# A nanobody against the arginine-lined helix of FliL

An arginine projects from a helix of FliL, a flagellar protein of Azospirillum sp. TSO22-1, offering both a positive tip and a long stem to pack against. The starting nanobody (VHH) meets it with an aspartate and a leucine. Structures and binding outcomes here are all computed, never measured.

Target sequence: MYQRATQQKRIVTMMGARGNFAALPEMELNLGGARSMDLKVTLELKPRASAEVADRYSRRIIDRLYDDIRQHEPEELLGPGSASLVKRSVARAVRTETGQDMVKDVLIEKMLVK

Starting nanobody: QVQLVQSGGGLVQAGGSLRLSCAASVRLSSLSLMGWYRQAPGKQRELVADIFDDGDTTYADSGKGRFTISRDNAKNTVYLQMNRLKPEDTAVYYCHASFDDDFDDSAWGQGTQVTVSS

This is the structural model for those sequences.
């Protein structure tokens, strides 16, 4: 746990030197009907936004994202436009929890329905 | 580039209502997201409400059920209707807009004071 957290801080710092990014913890969403989704996203932040602020709020962001996504019907999450829906939900969760307009883009690294 | 002109606000007694307006210098259809944030003394700025170009809305818990965001494309204006105001709603309110889906550009209004007396 400690070594992984330290490694993640190093990676975020390196990405900050070339761009401004904050990785969110991977999450698993129960879609109902014995289906689930693994979701891993990284925030690309606006140039003046702080990756440390995004990291500080990451648990709150994930919790709100989980609640927001679960309100959608499973077919919305499995169909066309699901990537856009997820990106909007992530950006909304960040705005709501941090109170800041800090997201430039949401990079979906994993979005796997099982 | 995008200019946001806020109007409304002021002093009101608890239980009262105010409507905030925010007029944009470009067509609202060019703006993927508009909304309001507020900042009370000694507190962090917080989202109040926003509305996407497709009408999808978000309300912060503090104003849910009392506040309504709407847009009028003909007037290039977004409104925040605030009902049953409480002293806790006292803050500077800021209009916010973004004009693309990747959230890259944004603009802020100048801020307007809302003061709710008990």
């Amino acid at each position: 746990m400690y070594q992984r957290a330290t490694q993640q801080k190093r990676i975020v710092t390196m990405m900050g030197a070339r761009g401004n990014f904050a990785a969110l913890p991977e999450m698993e969403l129960n879609l109902g009907g014995a289906r689930s989704m693994d979701l891993k996203v990284t925030l690309e932040l606006k140039p003046r936004a702080s990756a440390e602020v995004a990291d500080r709020y990451s648990r709150r962001i994930i919790d709100r994202l989980y609640d927001d996504i679960r309100q959608h019907e499973p077919e919305e999450l499995l169909g066309p436009g699901s990537a856009s829906l997820v990106k909007r939900s992530v950006a909304r969760a960040v705005r709501t929890e941090t109170g800041q307009d800090m997201v430039k883009d949401v990079l979906i690294e994993k979005m796997l329905v099982k | 580039q995008v200019q946001l002109v806020q109007s409304g606000g002021g002093l009101v007694q608890a239980g009262g209502s105010l409507r905030l307006s925010c007029a944009a210098s470009v067509r609202l259809s060019s703006l993927s997201l508009m909304g309001w944030y507020r900042q009370a003394p000694g507190k962090q700025r917080e989202l109040v409400a926003d509305i996407f170009d497709d009408g999808d809305t978000t309300y912060a818990d503090s104003g849910k059920g009392r506040f309504t965001i709407s847009r009028d494309n003909a007037k290039n204006t977004v409104y925040l209707q605030m009902n049953r105001l409480k002293p806790e709603d006292t803050a500077v309110y800021y209009c916010h807009a973004s004009f693309d889906d990747d959230f890259d550009d944004s603009a802020w209004g100048q801020g307007t004071q809302v003061t709710v007396s008990s």

Numbering is sequential along each chain, with no antibody scheme. That arginine is the target's R95, on the same helical face as R88 and R92, while target K46 and D101 lie in loops. Each round makes substitutions in the parent, meaning the best design so far, and is compared with it.

## CDR2 and the helix face

Round 1. Binder T58, in CDR2, hydrogen-bonds to and rests against target R92, while binder D104, in CDR3, leans on target K104. Does T58→D/D104→Y make the association less stable?

Prediction: Yes, less stable, so the parent stays. The variant has no reliable placement on the target. Aspartate near arginine looks attractive, but threonine's shape may matter more, or the CDR3 substitution may be responsible.

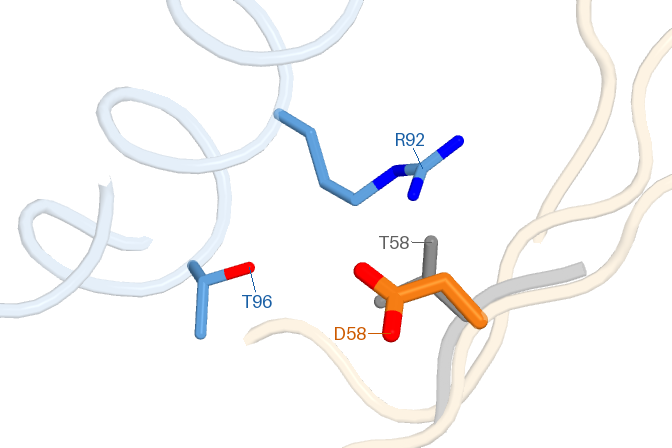
T58→D on the parent's pose beside R92 and T96, with the old side chain gray, the new one orange and target residues blue. The close-ups each come from a single predicted structure, whose polar contacts are dashed; the discussion ignores those that don't recur across predictions.

Round 2. Binder D53, in CDR2, forms a salt bridge with target R88. Would ordering D53→I give a better binder than the parent?

Prediction: No, a worse one, and it is set aside. Its position on the target is uncertain. Isoleucine cannot pair with a positive charge, which likely explains the loss.

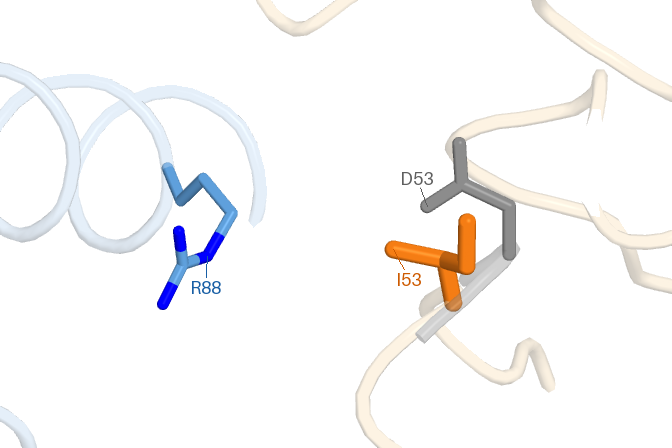
D53→I beside target R88.

Round 3. The neighbouring binder D54 also pairs with target R88. What would you expect D54→F to do to binding strength, if anything?

Prediction: Probably weaken it, so D54 stays. No dependable complex emerges. Aromatic rings can stack on arginine, but here a ring seems a poor replacement for the negative charge.

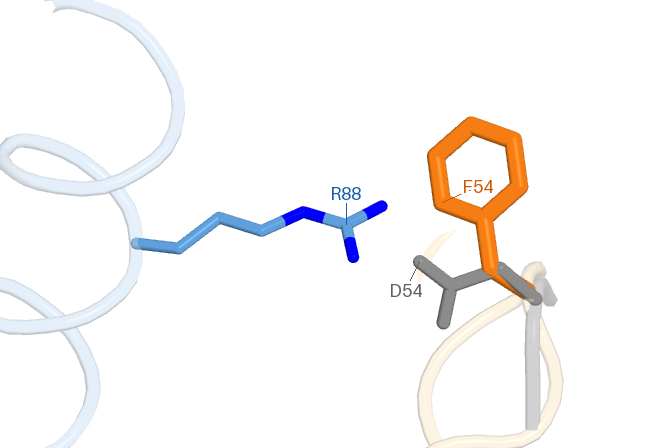
D54→F on the parent's pose, near target R88.

Round 4. In CDR2, binder F52 lies against target R88, and binder D56 forms a salt bridge with target R92. Does the nanobody bind worse than its parent after F52→Q/D56→Y?

Prediction: Yes, worse, and neither is kept. The binding geometry is unresolved. One position loses a broad packing surface and the other a charge, and either could account for the result.

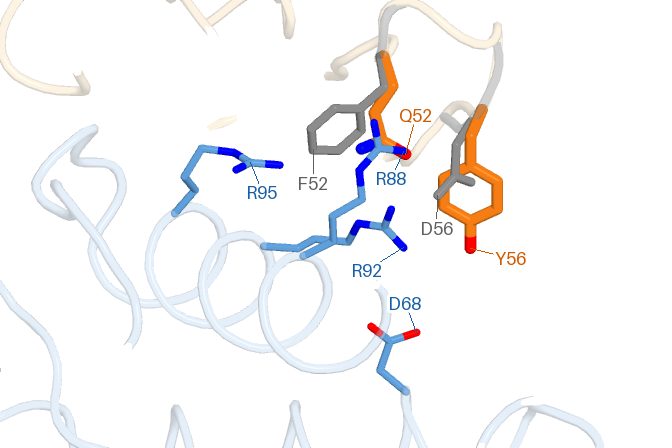
F52→Q/D56→Y on the parent's pose, with target D68, R88, R92 and R95.

Round 5. Binder D50, in CDR2, pairs with target R95, as binder D54 does with target R88. Does D50→M/D54→T make the association less stable?

Prediction: Yes, stability falls, and the parent stands. The variant finds no convincing orientation. Both replacements are neutral, so weaker attraction to the positive helix is a plausible cause, though their shares cannot be separated.

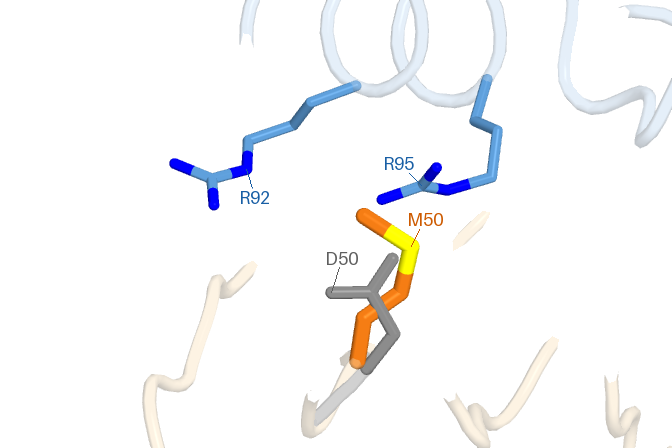
D50→M on the parent's pose, near target R92 and R95.

## CDR1 and the flanking contacts

Round 6. Binder L33, in CDR1, rests against target R95. Would ordering L33→Y give a better binder?

Prediction: No, a worse one, so leucine remains. The new contacts cannot be read with confidence. The space beside R95 may suit leucine's shape better than a larger, rigid ring.

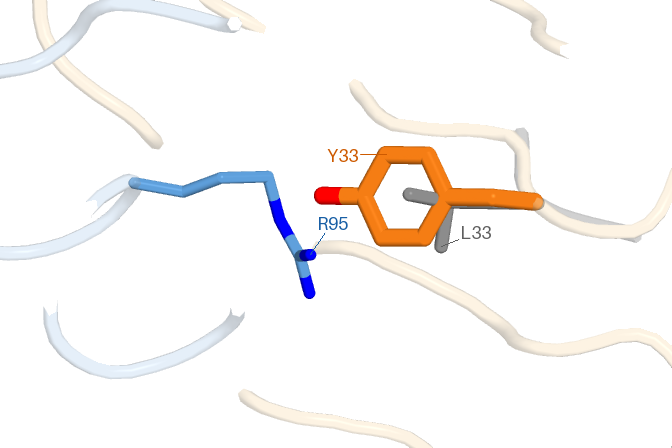
L33→Y on the parent's pose, beside target R95.

Round 7. Besides L33 on target R95, the binder has H96, in CDR3, which touches and hydrogen-bonds to target D101. What should L33→I/H96→S do to binding strength?

Prediction: Probably weaken it, and both are dropped. No trustworthy arrangement appears. Isoleucine branches closer to the backbone than leucine, and serine has less reach than histidine, so either may spoil the fit.

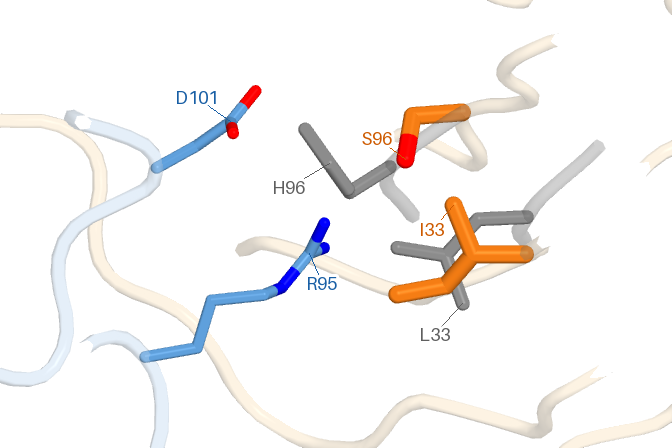
L33→I/H96→S with target R95 and D101.

Round 8. Binder T58 hydrogen-bonds to target R92, while binder S106, in CDR3, only grazes target K46 and D101. Is the nanobody a worse binder after T58→R/S106→T?

Prediction: Yes, it is worse, and the parent continues. Its placement is doubtful. An arginine would bring bulk and like charge to R92. Since the aspartate variant also lost, position 58 may prefer something small and neutral, although neither substitution was tried alone.

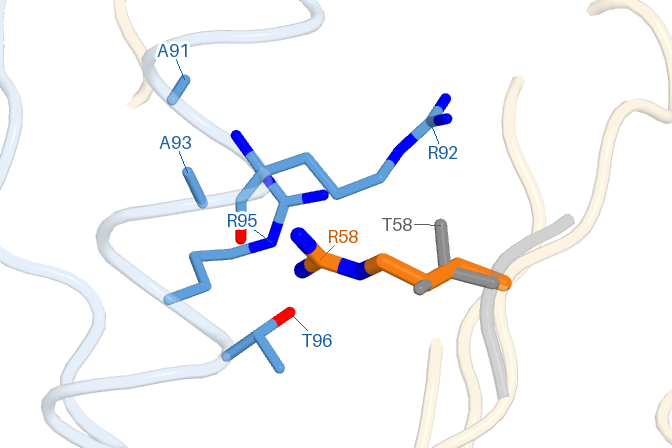
T58→R on the parent's pose, among target A91, R92, A93, R95 and T96.

Round 9. Binder F103, in CDR3, packs against target A91 and V103 and makes a backbone hydrogen bond to target K46. Does F103→Y make the association less stable?

Prediction: No, it becomes more stable, and this variant is the new parent. Y103 itself has no persistent contact with the target. Elsewhere, binder D56 gains a salt bridge to target R88, and binder S98 a hydrogen bond to target D101. The benefit may therefore be indirect, with the added hydroxyl changing how CDR3 and the whole nanobody settle.

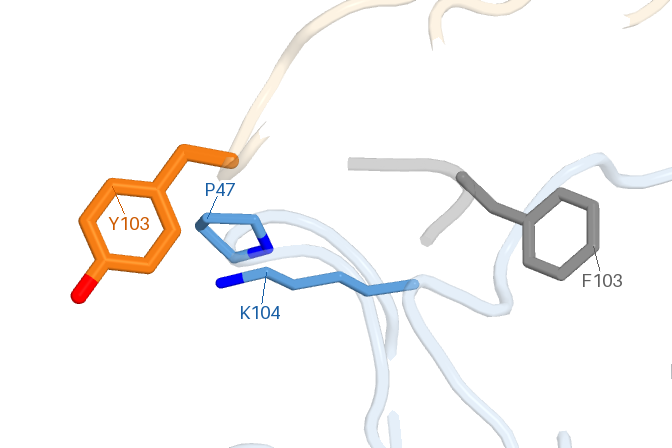
F103→Y near target P47 and K104, with the old binder laid onto the new pose.

## CDR2 among the arginines

Round 10. Binder F52 still lies against target R88, and binder D56 now pairs with both R88 and R92. Would ordering F52→E/D56→G give a better binder than this parent?

Prediction: No, a far worse one, which is discarded. It has no well-defined place on the target. Net charge is unchanged, which suggests that the position of the charge, the ring at 52 or the steadiness of the loop matters too.

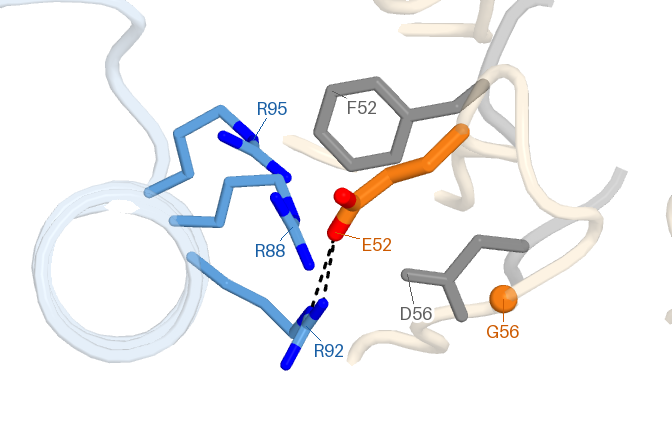
F52→E/D56→G with target R88, R92 and R95.

Round 11. Binder D50 forms its salt bridge with target R95, close to where binder F52 meets target R88. What would you expect of binding strength after D50→N/F52→T?

Prediction: Probably a sharp weakening, so the parent stays. The complex cannot be modelled with confidence. Asparagine keeps aspartate's shape without its charge, and threonine offers much less surface than phenylalanine. Either loss could matter.

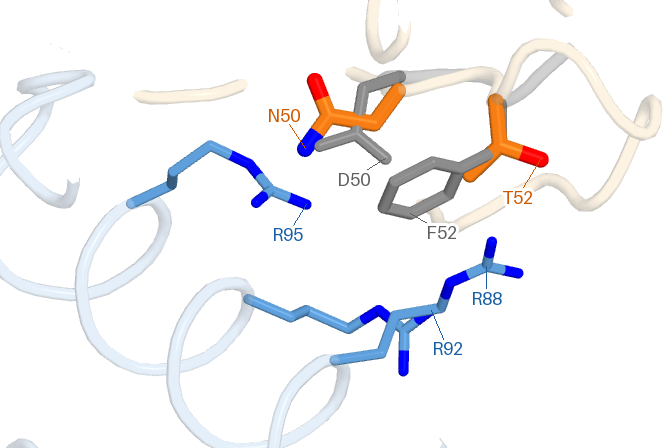
D50→N/F52→T on the parent's pose, with target R88, R92 and R95.

Round 12. Binder F52 rests on target R88, and binder S106 sits just within reach of target K46 and D101. Does the nanobody bind worse after F52→Y/S106→D?

Prediction: No, it binds far better, and both substitutions enter the parent. Y52 keeps the packing on R88 and adds a hydrogen bond to target R95. Unlike glutamine, glutamate or threonine, tyrosine preserves the ring, and its hydroxyl offers arginine a partner. D106 forms a salt bridge with K46, although it lies near the like charge of target D101, and binder S98 loses its hydrogen bond to that residue. The gains apparently outweigh these costs, but the credit belongs to the pair.

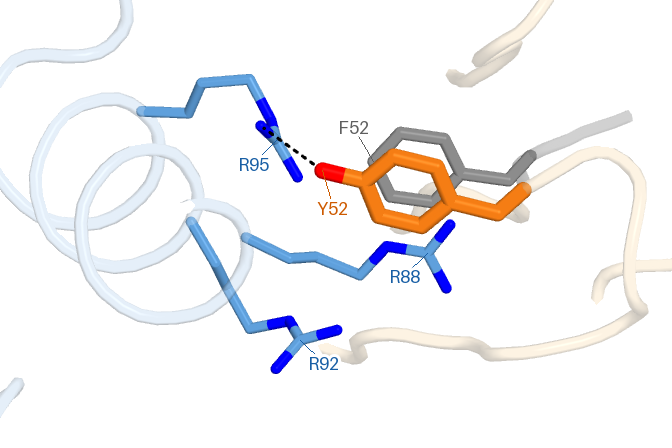
F52→Y with target R88, R92 and R95.

## CDR3 and the target's loops

Round 13. Binder D54 pairs with target R88, while binder D102, in CDR3, only brushes target K104. Does D54→W/D102→E make the association less stable?

Prediction: Yes, much less stable, and neither is carried forward. No credible binding position results. The lost charge at 54 is the likelier cause, given that D54→F lost on its own, but an effect of the longer acid at 102 cannot be excluded.

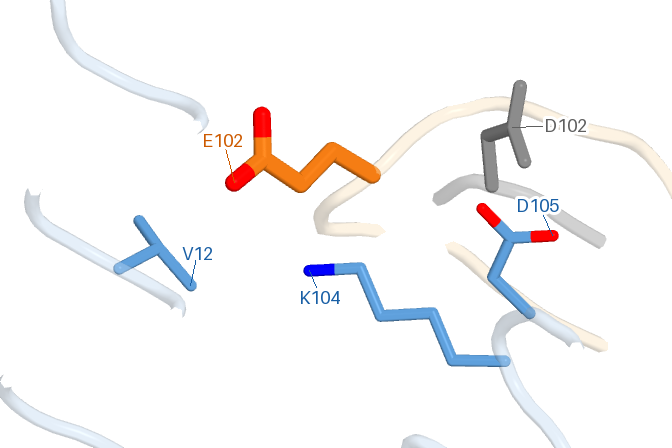
D102→E on the parent's pose, near target V12, K104 and D105.

Round 14. Binder D54 again faces target R88, and binder H96 lies against target D101 with a hydrogen bond to it. Would ordering D54→Y/H96→Y give a better binder?

Prediction: No, a far worse one, leaving the parent unchanged. How it would sit is unclear. Every neutral replacement at 54 has been part of a losing variant, pointing again to charge. Tyrosine may also fit histidine's space poorly, but this round does not isolate that.

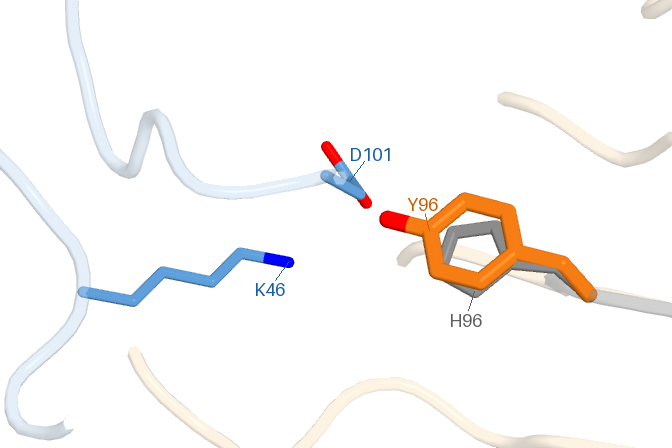
H96→Y on the parent's pose, with target K46 and D101.

Round 15. In CDR3, binder F99 has no lasting target contact, and binder Y103 only skims target K104. What, if anything, should F99→R/Y103→W do to binding strength?

Prediction: Probably strengthen it, and this becomes the parent. Neither R99 nor W103 touches the target consistently, so contacts do not explain the gain. A change in the loop's preferred shape is one possibility.

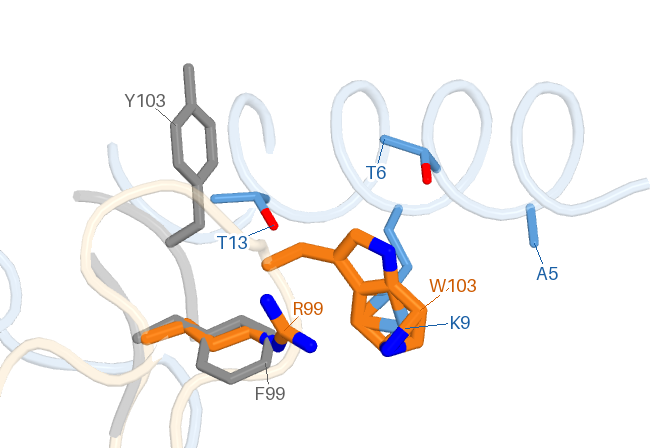
F99→R/Y103→W with target A5, T6, K9 and T13, the old binder laid onto the new pose.

Round 16. Binder D50 pairs with target R95. Binder D106 packs against target K46 and forms a salt bridge with it, close to the negative target D101. Is the nanobody a worse binder after D50→E/D106→S?

Prediction: Yes, worse, so both aspartates stay. E50 retains the salt bridge to R95. S106 hydrogen-bonds to K46 and D101 and rests against the latter, while binder H96 gains a hydrogen bond to D101. These bonds may not repay the lost charge pairing with K46, or the longer glutamate may fit less comfortably.

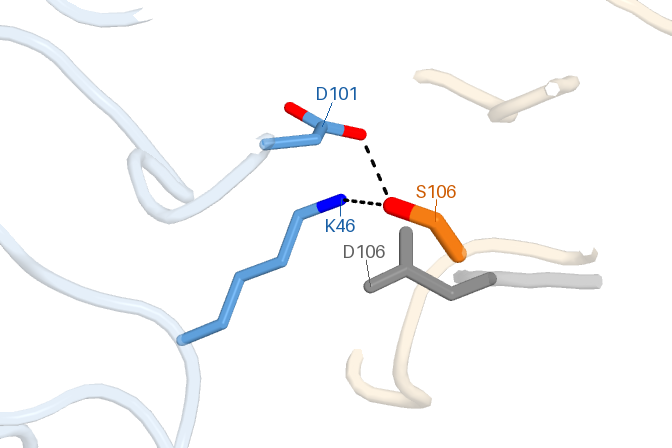
D106→S with target K46 and D101.

## The whole interface

The best design comes from round 15. It carries F52→Y/F99→R/F103→W/S106→D and is predicted, in a confidently modelled complex, to bind far better than the start.

Final nanobody: QVQLVQSGGGLVQAGGSLRLSCAASVRLSSLSLMGWYRQAPGKQRELVADIYDDGDTTYADSGKGRFTISRDNAKNTVYLQMNRLKPEDTAVYYCHASRDDDWDDDAWGQGTQVTVSS

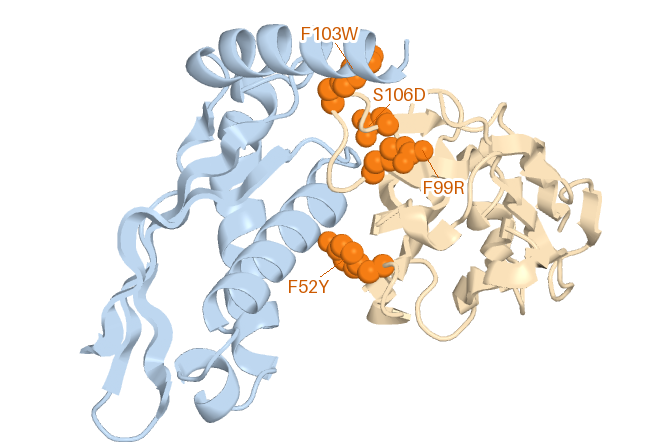
The final complex, with the target pale blue, the binder pale orange and side chains that differ from the start as orange spheres.

The predictions favor a binder that meets the target's arginines with well-placed acids: D50 for R95, D54 for R88, and D56 for R88 and R92. Binder D53 also seems worth keeping, although its salt bridge is absent from the final model. Around these, they favor leucine at 33 against R95, threonine at 58 against R92, and a ring at 52, with tyrosine lying on R88 while hydrogen-bonding to R95.

At the target's loops, the favored design has H96 against D101 and an aspartate at 106 for K46, though neither position was tested alone. Binder positions 99 and 103 accept arginine and tryptophan without steady contacts. The binder's framework also takes part, but was never varied: Y37 meets target G99 and Q100, R45 the backbone of G99, L47 target R95 and T96, Q44 target Y57, and D61 target R64.

The predictions argue against neutralizing the CDR2 acids, removing the ring at 52, enlarging L33 or putting a charge at 58. The advice on D53, D54 and L33 rests on single substitutions, while the rest is inferred from pairs.